# Nanobody substitutions against a Bacteroidales four helix bundle protein

The target is a four helix bundle protein from Bacteroidales: MSTITNFEDLDIWKEARELCKDVRDLIYKNDQFSKDFALRDQLNRSVGSVMDNIAEGFGRGGNKEFMNFLSYSMGSCFEAKSQIYRAFDFQYITPTEKDSMIKKIEILSFKIVAFMKYLRSSNIRGPKYKTHNPDK

The starting nanobody, numbered sequentially along its chain: QVQLVESGGGLVQAGGSLRLSCAASGFTDRFFFDAWYRQAPGKEREWVAAIMSDGNETKYADSVKGRFTISRDNAKNTVYLQMNSLKPEDTAVYYCYVLGLREYWGQGTQVTVSA

Here is the predicted structure of the unmutated complex.
Amino acid sequence: MSTITNFEDLDIWKEARELCKDVRDLIYKNDQFSKDFALRDQLNRSVGSVMDNIAEGFGRGGNKEFMNFLSYSMGSCFEAKSQIYRAFDFQYITPTEKDSMIKKIEILSFKIVAFMKYLRSSNIRGPKYKTHNPDK
Amino acid sequence: QVQLVESGGGLVQAGGSLRLSCAASGFTDRFFFDAWYRQAPGKEREWVAAIMSDGNETKYADSVKGRFTISRDNAKNTVYLQMNSLKPEDTAVYYCYVLGLREYWGQGTQVTVSA
Repeated sequence: MSTITNFEDLDIWKEARELCKDVRDLIYKNDQFSKDFALRDQLNRSVGSVMDNIAEGFGRGGNKEFMNFLSYSMGSCFEAKSQIYRAFDFQYITPTEKDSMIKKIEILSFKIVAFMKYLRSSNIRGPKYKTHNPDK
Repeated sequence: QVQLVESGGGLVQAGGSLRLSCAASGFTDRFFFDAWYRQAPGKEREWVAAIMSDGNETKYADSVKGRFTISRDNAKNTVYLQMNSLKPEDTAVYYCYVLGLREYWGQGTQVTVSA
């Protein structure tokens, strides 16, 4: 029986966590980027939202609600991707750094979509809620 | 017990082709996502090709687009990577990756492309 009882065990959450760390490193690697408070704060918020919406969706316990929060994570992935292009256009990051971050965001968003398709096509609930009251 | 068994790696000359296979067994979950990752010496592991388990969508890293094709045989629970026009920079250990509720990794298969 496959069982996930903690959001920390979800691969998509672990990958979002690593993305948050990578974004922080990217920002503070370049003094001009770290001082562009508007873009910096937007990017941090976007990648933080990817991570946090996965955790919140898991914690609310229903597949429909989980899918809603995963869709928010998807939106935040696209916002982060857009903001990486702006960081590149402002010359805060190199072409290699841009391509690396885009690649990480793309695979994460692709995994989130795959998981949403899984949740939509089945009545599978989170592992700790597989025996929960059907009236919820 | 979940097992991913990779096969098809080896030594090939530049311009050649290889086909990797990853047969999955022992699963109690459905898979939703399959991918191939690779790791060259001294480098981070990176994804190269991915497919949703319904077969409807694929994604490729820019470095392999047009040369590699990922596919899935649902009846055999097997994912494939067709690698054409191989280059020395494709030399790496290739890992099968399968995602259901948990992630699973194969042991890796060596691909070596000689000049």

All structures and effects described here are a model's predictions, plausible but untested by experiment.

## The CDRs against the target's helices

The first mutant is E57M/L99I. In the starting nanobody, Glu57 of CDR2 rests on target Phe110 and forms a salt bridge with target Lys117, while Leu99 of CDR3 lies against target Asp11 and Lys111. Predicted affinity decreases sharply, and no reliable binding pose emerges. Losing the charge pair or branching the side chain nearer the backbone at 99 could be responsible, but the two cannot be separated.

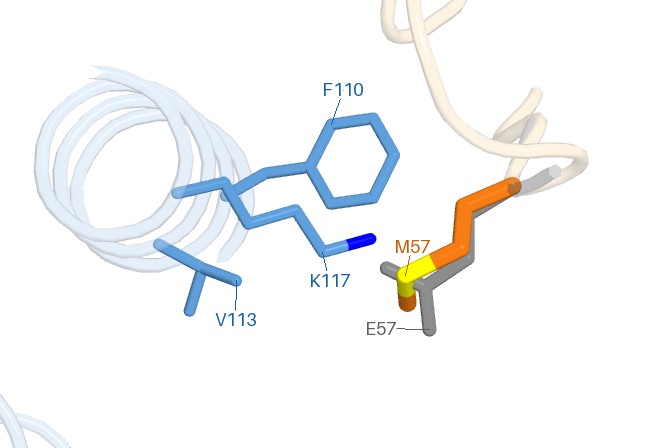
E57M overlaid on the earlier design's pose near target Phe110, Val113 and Lys117, with the old side chain gray, the new one orange and target residues blue. Here and below, any dashes link polar atoms that lie close in one sampled model; the text follows the consensus of the predictions, so the two can differ.

T28Y/F33W enlarges two CDR1 residues. Thr28 only grazes the target's Met1 and Ser2, whereas Phe33 sits among its Ile107, Phe110, Lys111 and Ala114. The pair is predicted to weaken binding greatly, leaving the nanobody's placement uncertain. Tryptophan may be too bulky for that site, although the tyrosine could also contribute.

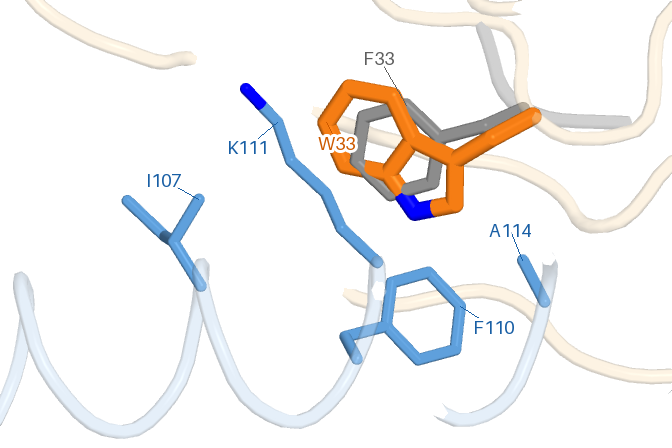
F33W with target Ile107, Phe110, Lys111 and Ala114.

F32T replaces the neighboring CDR1 ring, which covers target Ala114, Phe115 and Tyr118. It is predicted to diminish binding. Threonine still meets Ala114 and Tyr118 but no longer reaches Phe115, and some CDR2 and CDR3 contacts slip. A small polar side chain probably covers this aromatic patch less well.

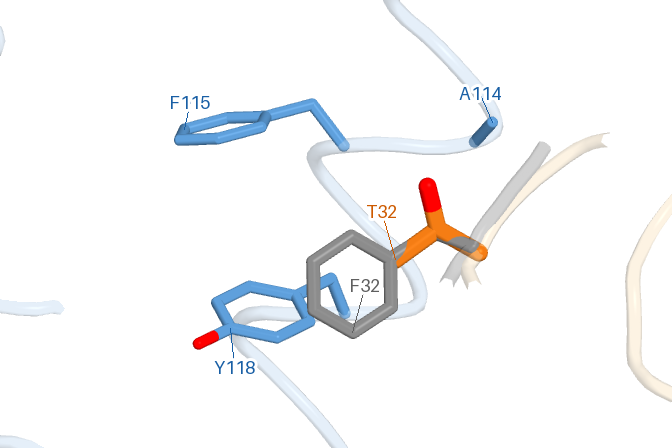
F32T with target Ala114, Phe115 and Tyr118.

R30I/F33D changes CDR1's Arg30, which leans on target Tyr118 and hydrogen bonds to target Ser121, along with Phe33 in its largely nonpolar site. Predicted affinity decreases steeply, and the model settles on no dependable pose. Burying a carboxylate in place of a ring is a likely cost, though this mutant does not isolate it.

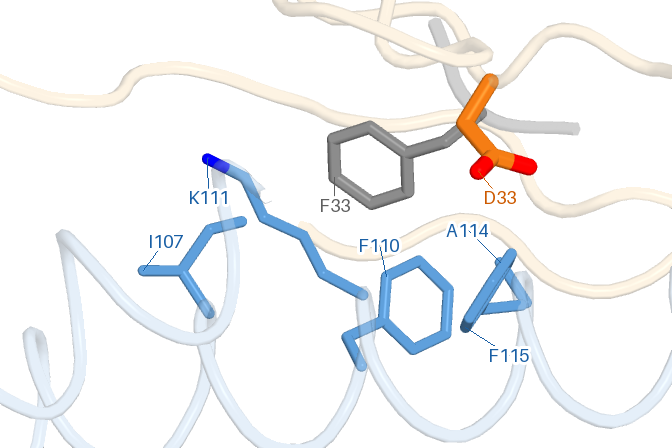
F33D overlaid on the earlier design's pose, with target Ile107, Phe110, Lys111, Ala114 and Phe115.

L99K puts a positive charge in CDR3, where leucine touches target Asp11 and Lys111. This is predicted to weaken binding severely. The lysine forms a salt bridge with Asp11 but loses contact with Lys111, and the nanobody's Phe33, Tyr37 and Trp47 each give up an interaction. Repulsion from Lys111 may outweigh the new charge pair.

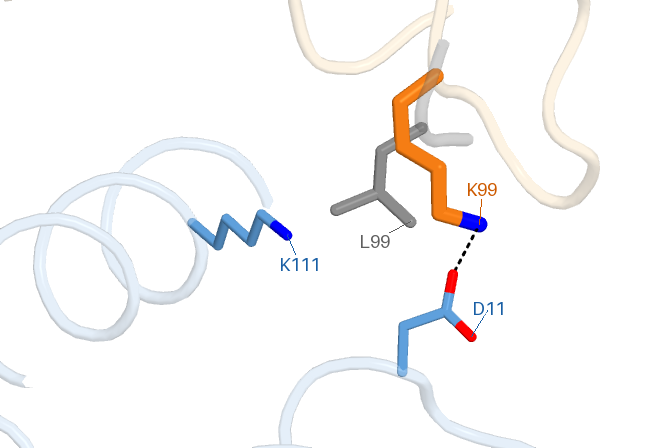
L99K with target Asp11 and Lys111.

M52I alters the CDR2 residue nestled against target Phe110, Val113, Ala114 and Lys117. Predicted affinity increases, and this mutant becomes the running best. Isoleucine keeps the same partners, so the contacts alone do not explain the gain. Its stiffer, branched side chain may fill the space with less loss of freedom.

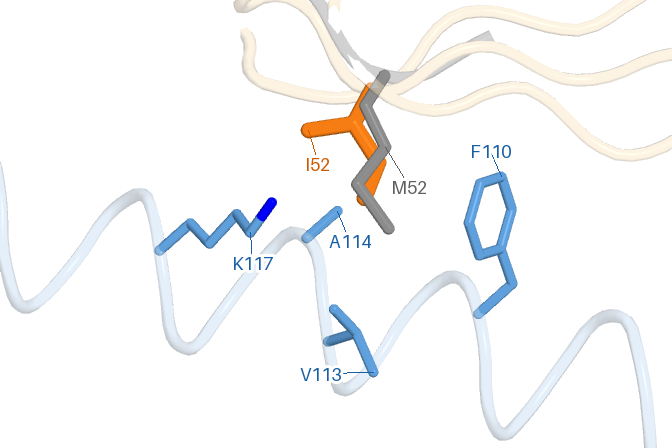
M52I with target Phe110, Val113, Ala114 and Lys117.

K59F, made on the M52I background, swaps a CDR2 lysine lying against target Phe110 for an aromatic ring. It is predicted to diminish binding considerably. The ring touches Phe110, as the nanobody's Trp47 now does, but Trp47 loses its hydrogen bonds with target Lys103, and nanobody Arg30 loses its bond to target Ser121. The added bulk may shift how the whole nanobody sits.

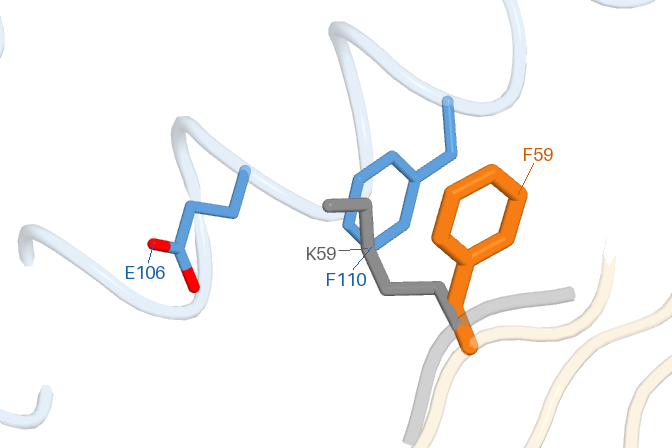
K59F with target Glu106 and Phe110.

F32M/I52L changes the CDR1 ring over target Ala114, Phe115 and Tyr118, and the CDR2 isoleucine against target Phe110, Val113, Ala114 and Lys117. Relative to the running best, predicted affinity decreases. Met32 misses Ala114 and Leu52 misses Val113. Both remain hydrophobic, which suggests that shape matters, but their separate effects are unknown.

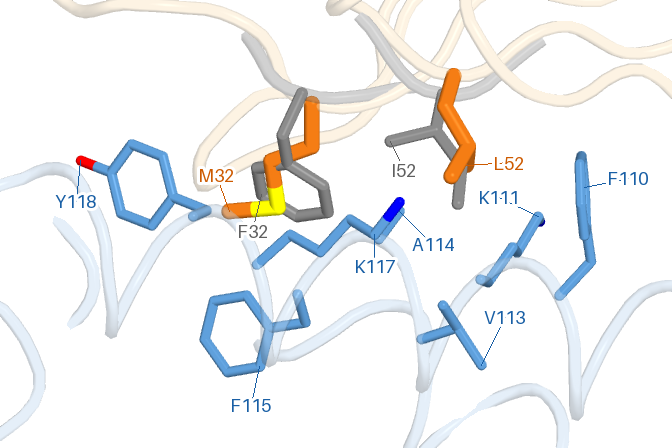
I52L and F32M with target Phe110, Lys111, Val113, Ala114, Phe115, Lys117 and Tyr118.

## CDR3 and the target's N-terminal region

L99M/E103G pairs two CDR3 substitutions. Leu99 contacts target Asp11 and Lys111, and Glu103 holds its negative charge close to that same aspartate. Together they are predicted to boost binding, and both join M52I in the running best.

Met99 keeps leucine's partners and also reaches target Ile12, Gly103 hardly meets Asp11, and the nanobody's Arg102 gains a salt bridge with target Asp9. Extended packing and relief of charge repulsion are both plausible causes, and neither substitution is tested alone.

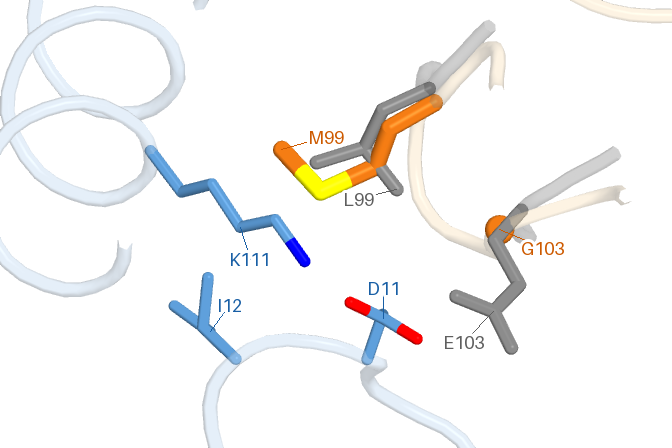
L99M and E103G with target Asp11, Ile12 and Lys111.

L101F enlarges a CDR3 leucine that touches target Ile4 and Phe115. Predicted affinity is essentially unchanged, so leucine stays. The ring adds contacts with target Leu10 and Tyr118, and its backbone hydrogen bonds to that of target Asp11. These extra contacts bring no evident benefit, for reasons the structure leaves unclear.

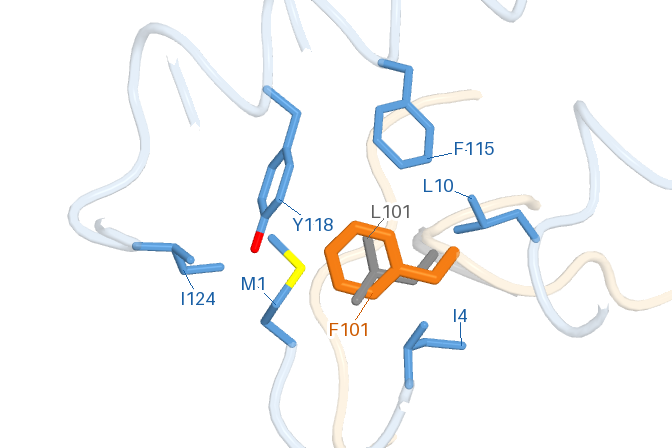
L101F with target Met1, Ile4, Leu10, Phe115, Tyr118 and Ile124.

R102L removes the CDR3 arginine that hydrogen bonds to the backbone of target Thr3, lies along target Ile4 and Asp9, and forms a salt bridge with the latter. Predicted binding holds about level, and the substitution is not kept. Leucine preserves the packing without the polar bonds, which may be worth little if water competes for them.

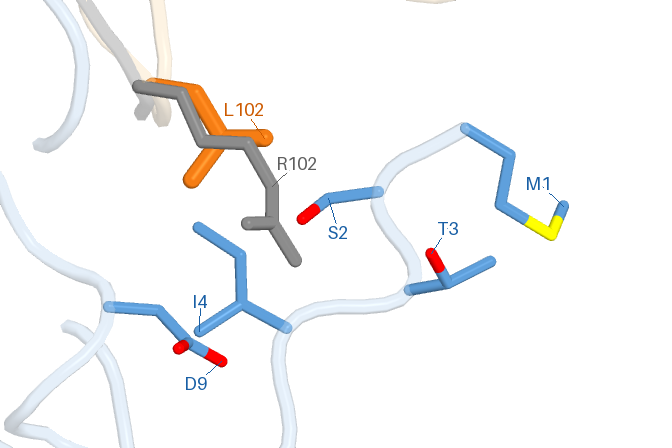
R102L with target Met1, Ser2, Thr3, Ile4 and Asp9.

## CDR1 and the target's Ile107 to Ala114 patch

F33L puts an aliphatic side chain in place of the CDR1 ring amid target Ile107, Phe110, Lys111 and Ala114. The change is predicted to weaken binding. Leucine falls short of Ile107, and the nanobody's Trp47 loses a backbone hydrogen bond to target Lys103. Despite new contacts from nanobody Tyr37 and Lys59, the site seems to need the ring's reach.

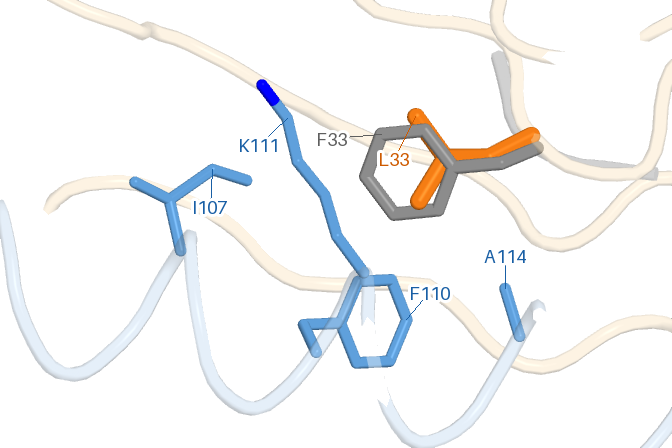
F33L with target Ile107, Phe110, Lys111 and Ala114.

F33D, this time alone, replaces that same ring and its broad contact with the target helix. Predicted affinity decreases drastically. Aspartate touches only target Ala114, while nanobody Phe32 comes away from target Ala114 and Phe115, and framework Glu46 loses its salt bridge with target Lys103. A short, charged side chain probably leaves the patch unfilled, and could by itself account for the R30I/F33D result.

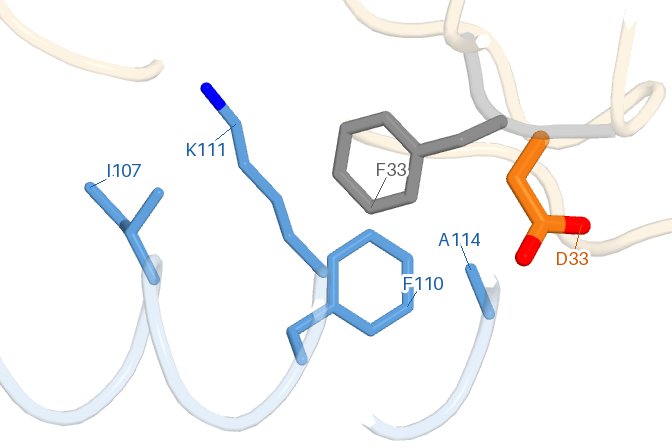
F33D with target Ile107, Phe110, Lys111 and Ala114.

## The rim of the interface

D54E/R102L lengthens CDR2's Asp54, which has no consistent target contact in the running best, and again removes the CDR3 arginine from target Thr3, Ile4 and Asp9. Predicted affinity scarcely moves, and neither substitution is carried forward. Glu54 rests against target Lys117 without a salt bridge, and Leu102 keeps Ile4 and Asp9, as it does alone.

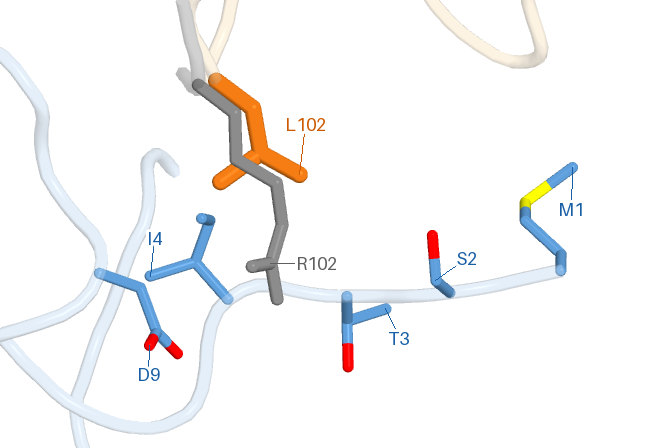
R102L with target Met1, Ser2, Thr3, Ile4 and Asp9.

D54E on its own extends the same unengaged CDR2 aspartate by one carbon. It is predicted neither to strengthen nor to weaken binding appreciably, so Asp54 remains. The glutamate merely brushes target Lys117 and Ser121, suggesting that this position is too peripheral for the extra length to matter.

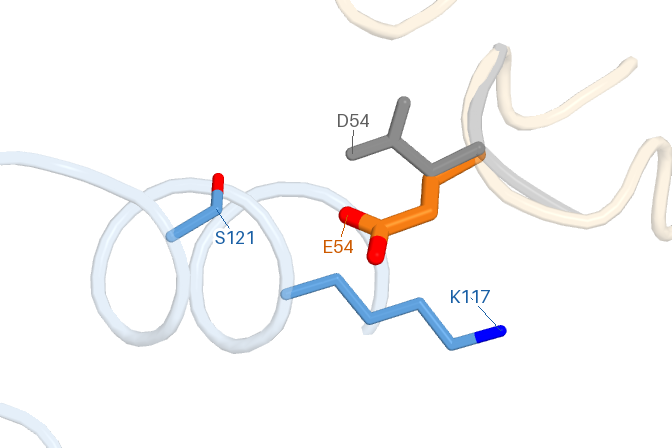
D54E with target Lys117 and Ser121.

L101E/R102K changes adjacent CDR3 residues, the leucine on target Ile4 and Phe115 and the arginine engaging target Thr3, Ile4 and Asp9. Predicted affinity stays about the same, and the running best stands. Glu101 retains leucine's partners and hydrogen bonds to target Tyr118, Tyr129 and the Asp11 backbone, while Lys102 touches only Ile4. Gains and losses may cancel, or both positions may simply be tolerant.

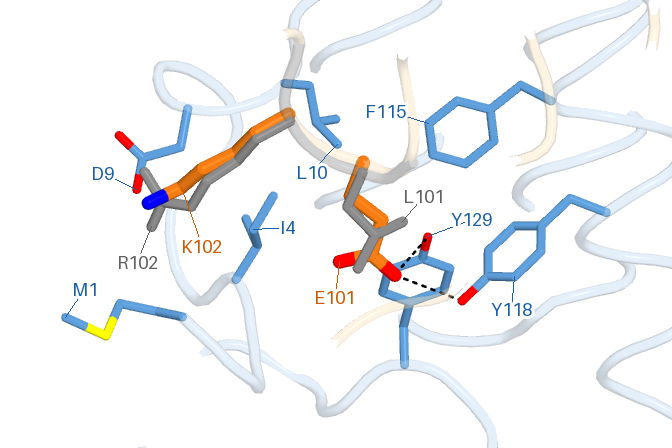
L101E and R102K with target Met1, Ile4, Asp9, Leu10, Phe115, Tyr118 and Tyr129.

R30P replaces a CDR1 arginine that, in the running best, only skims target Tyr118 and Ser121. Predicted binding shows no clear change, and the proline is not adopted. It settles against Tyr118, while nanobody Arg102 loses its packing on target Asp9. The arginine at 30 appears to contribute little in this background.

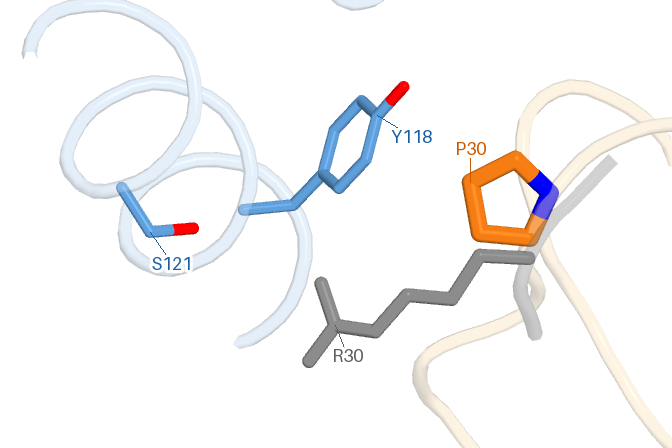
R30P with target Tyr118 and Ser121.

## What the target asks of a binder

The best design overall is M52I/L99M/E103G, which has a confidently modelled interface and is predicted to bind more strongly than the starting nanobody: QVQLVESGGGLVQAGGSLRLSCAASGFTDRFFFDAWYRQAPGKEREWVAAIISDGNETKYADSVKGRFTISRDNAKNTVYLQMNSLKPEDTAVYYCYVMGLRGYWGQGTQVTVSA

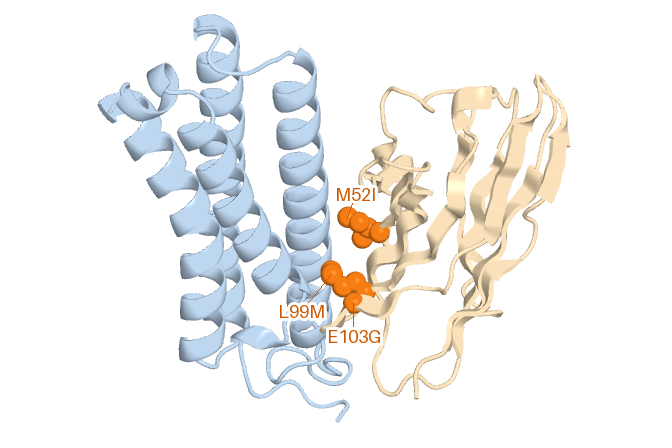
The whole final complex, with the target pale blue, the nanobody pale orange and side chains that differ from the start as orange spheres.

The predictions favor closely fitted hydrophobic side chains along the target helix from Ile107 to Tyr118. Nanobody Phe33 is central, with leucine worse and aspartate far worse. Phe32 covers the target's Ala114, Phe115 and Tyr118 better than threonine does. At nanobody position 52, isoleucine is preferred to methionine against target Phe110 and Val113.

In CDR3, they favor an uncharged side chain at 99 and no acid at 103 near target Asp11, though Met99 and Gly103 are supported only as a pair. Around this core, the modelled complex has nanobody Glu44, Glu46 and Glu57 pairing with target Lys104, Lys103 and Lys117 respectively. Nanobody Trp47 hydrogen bonds to target Lys103, and nanobody Tyr97 to target Asp11 and Lys111. None of these is tested by a single substitution, so keeping them is the cautious choice.

The predictions argue against shrinking either CDR1 phenylalanine, placing lysine at 99 or placing phenylalanine at 59. Tryptophan at 33 and loss of Glu57 are suspect, but appear only in double mutants. Nanobody positions 30, 54, 101 and 102 tolerate the substitutions tried, yet added contacts there bring no clear gain in predicted affinity.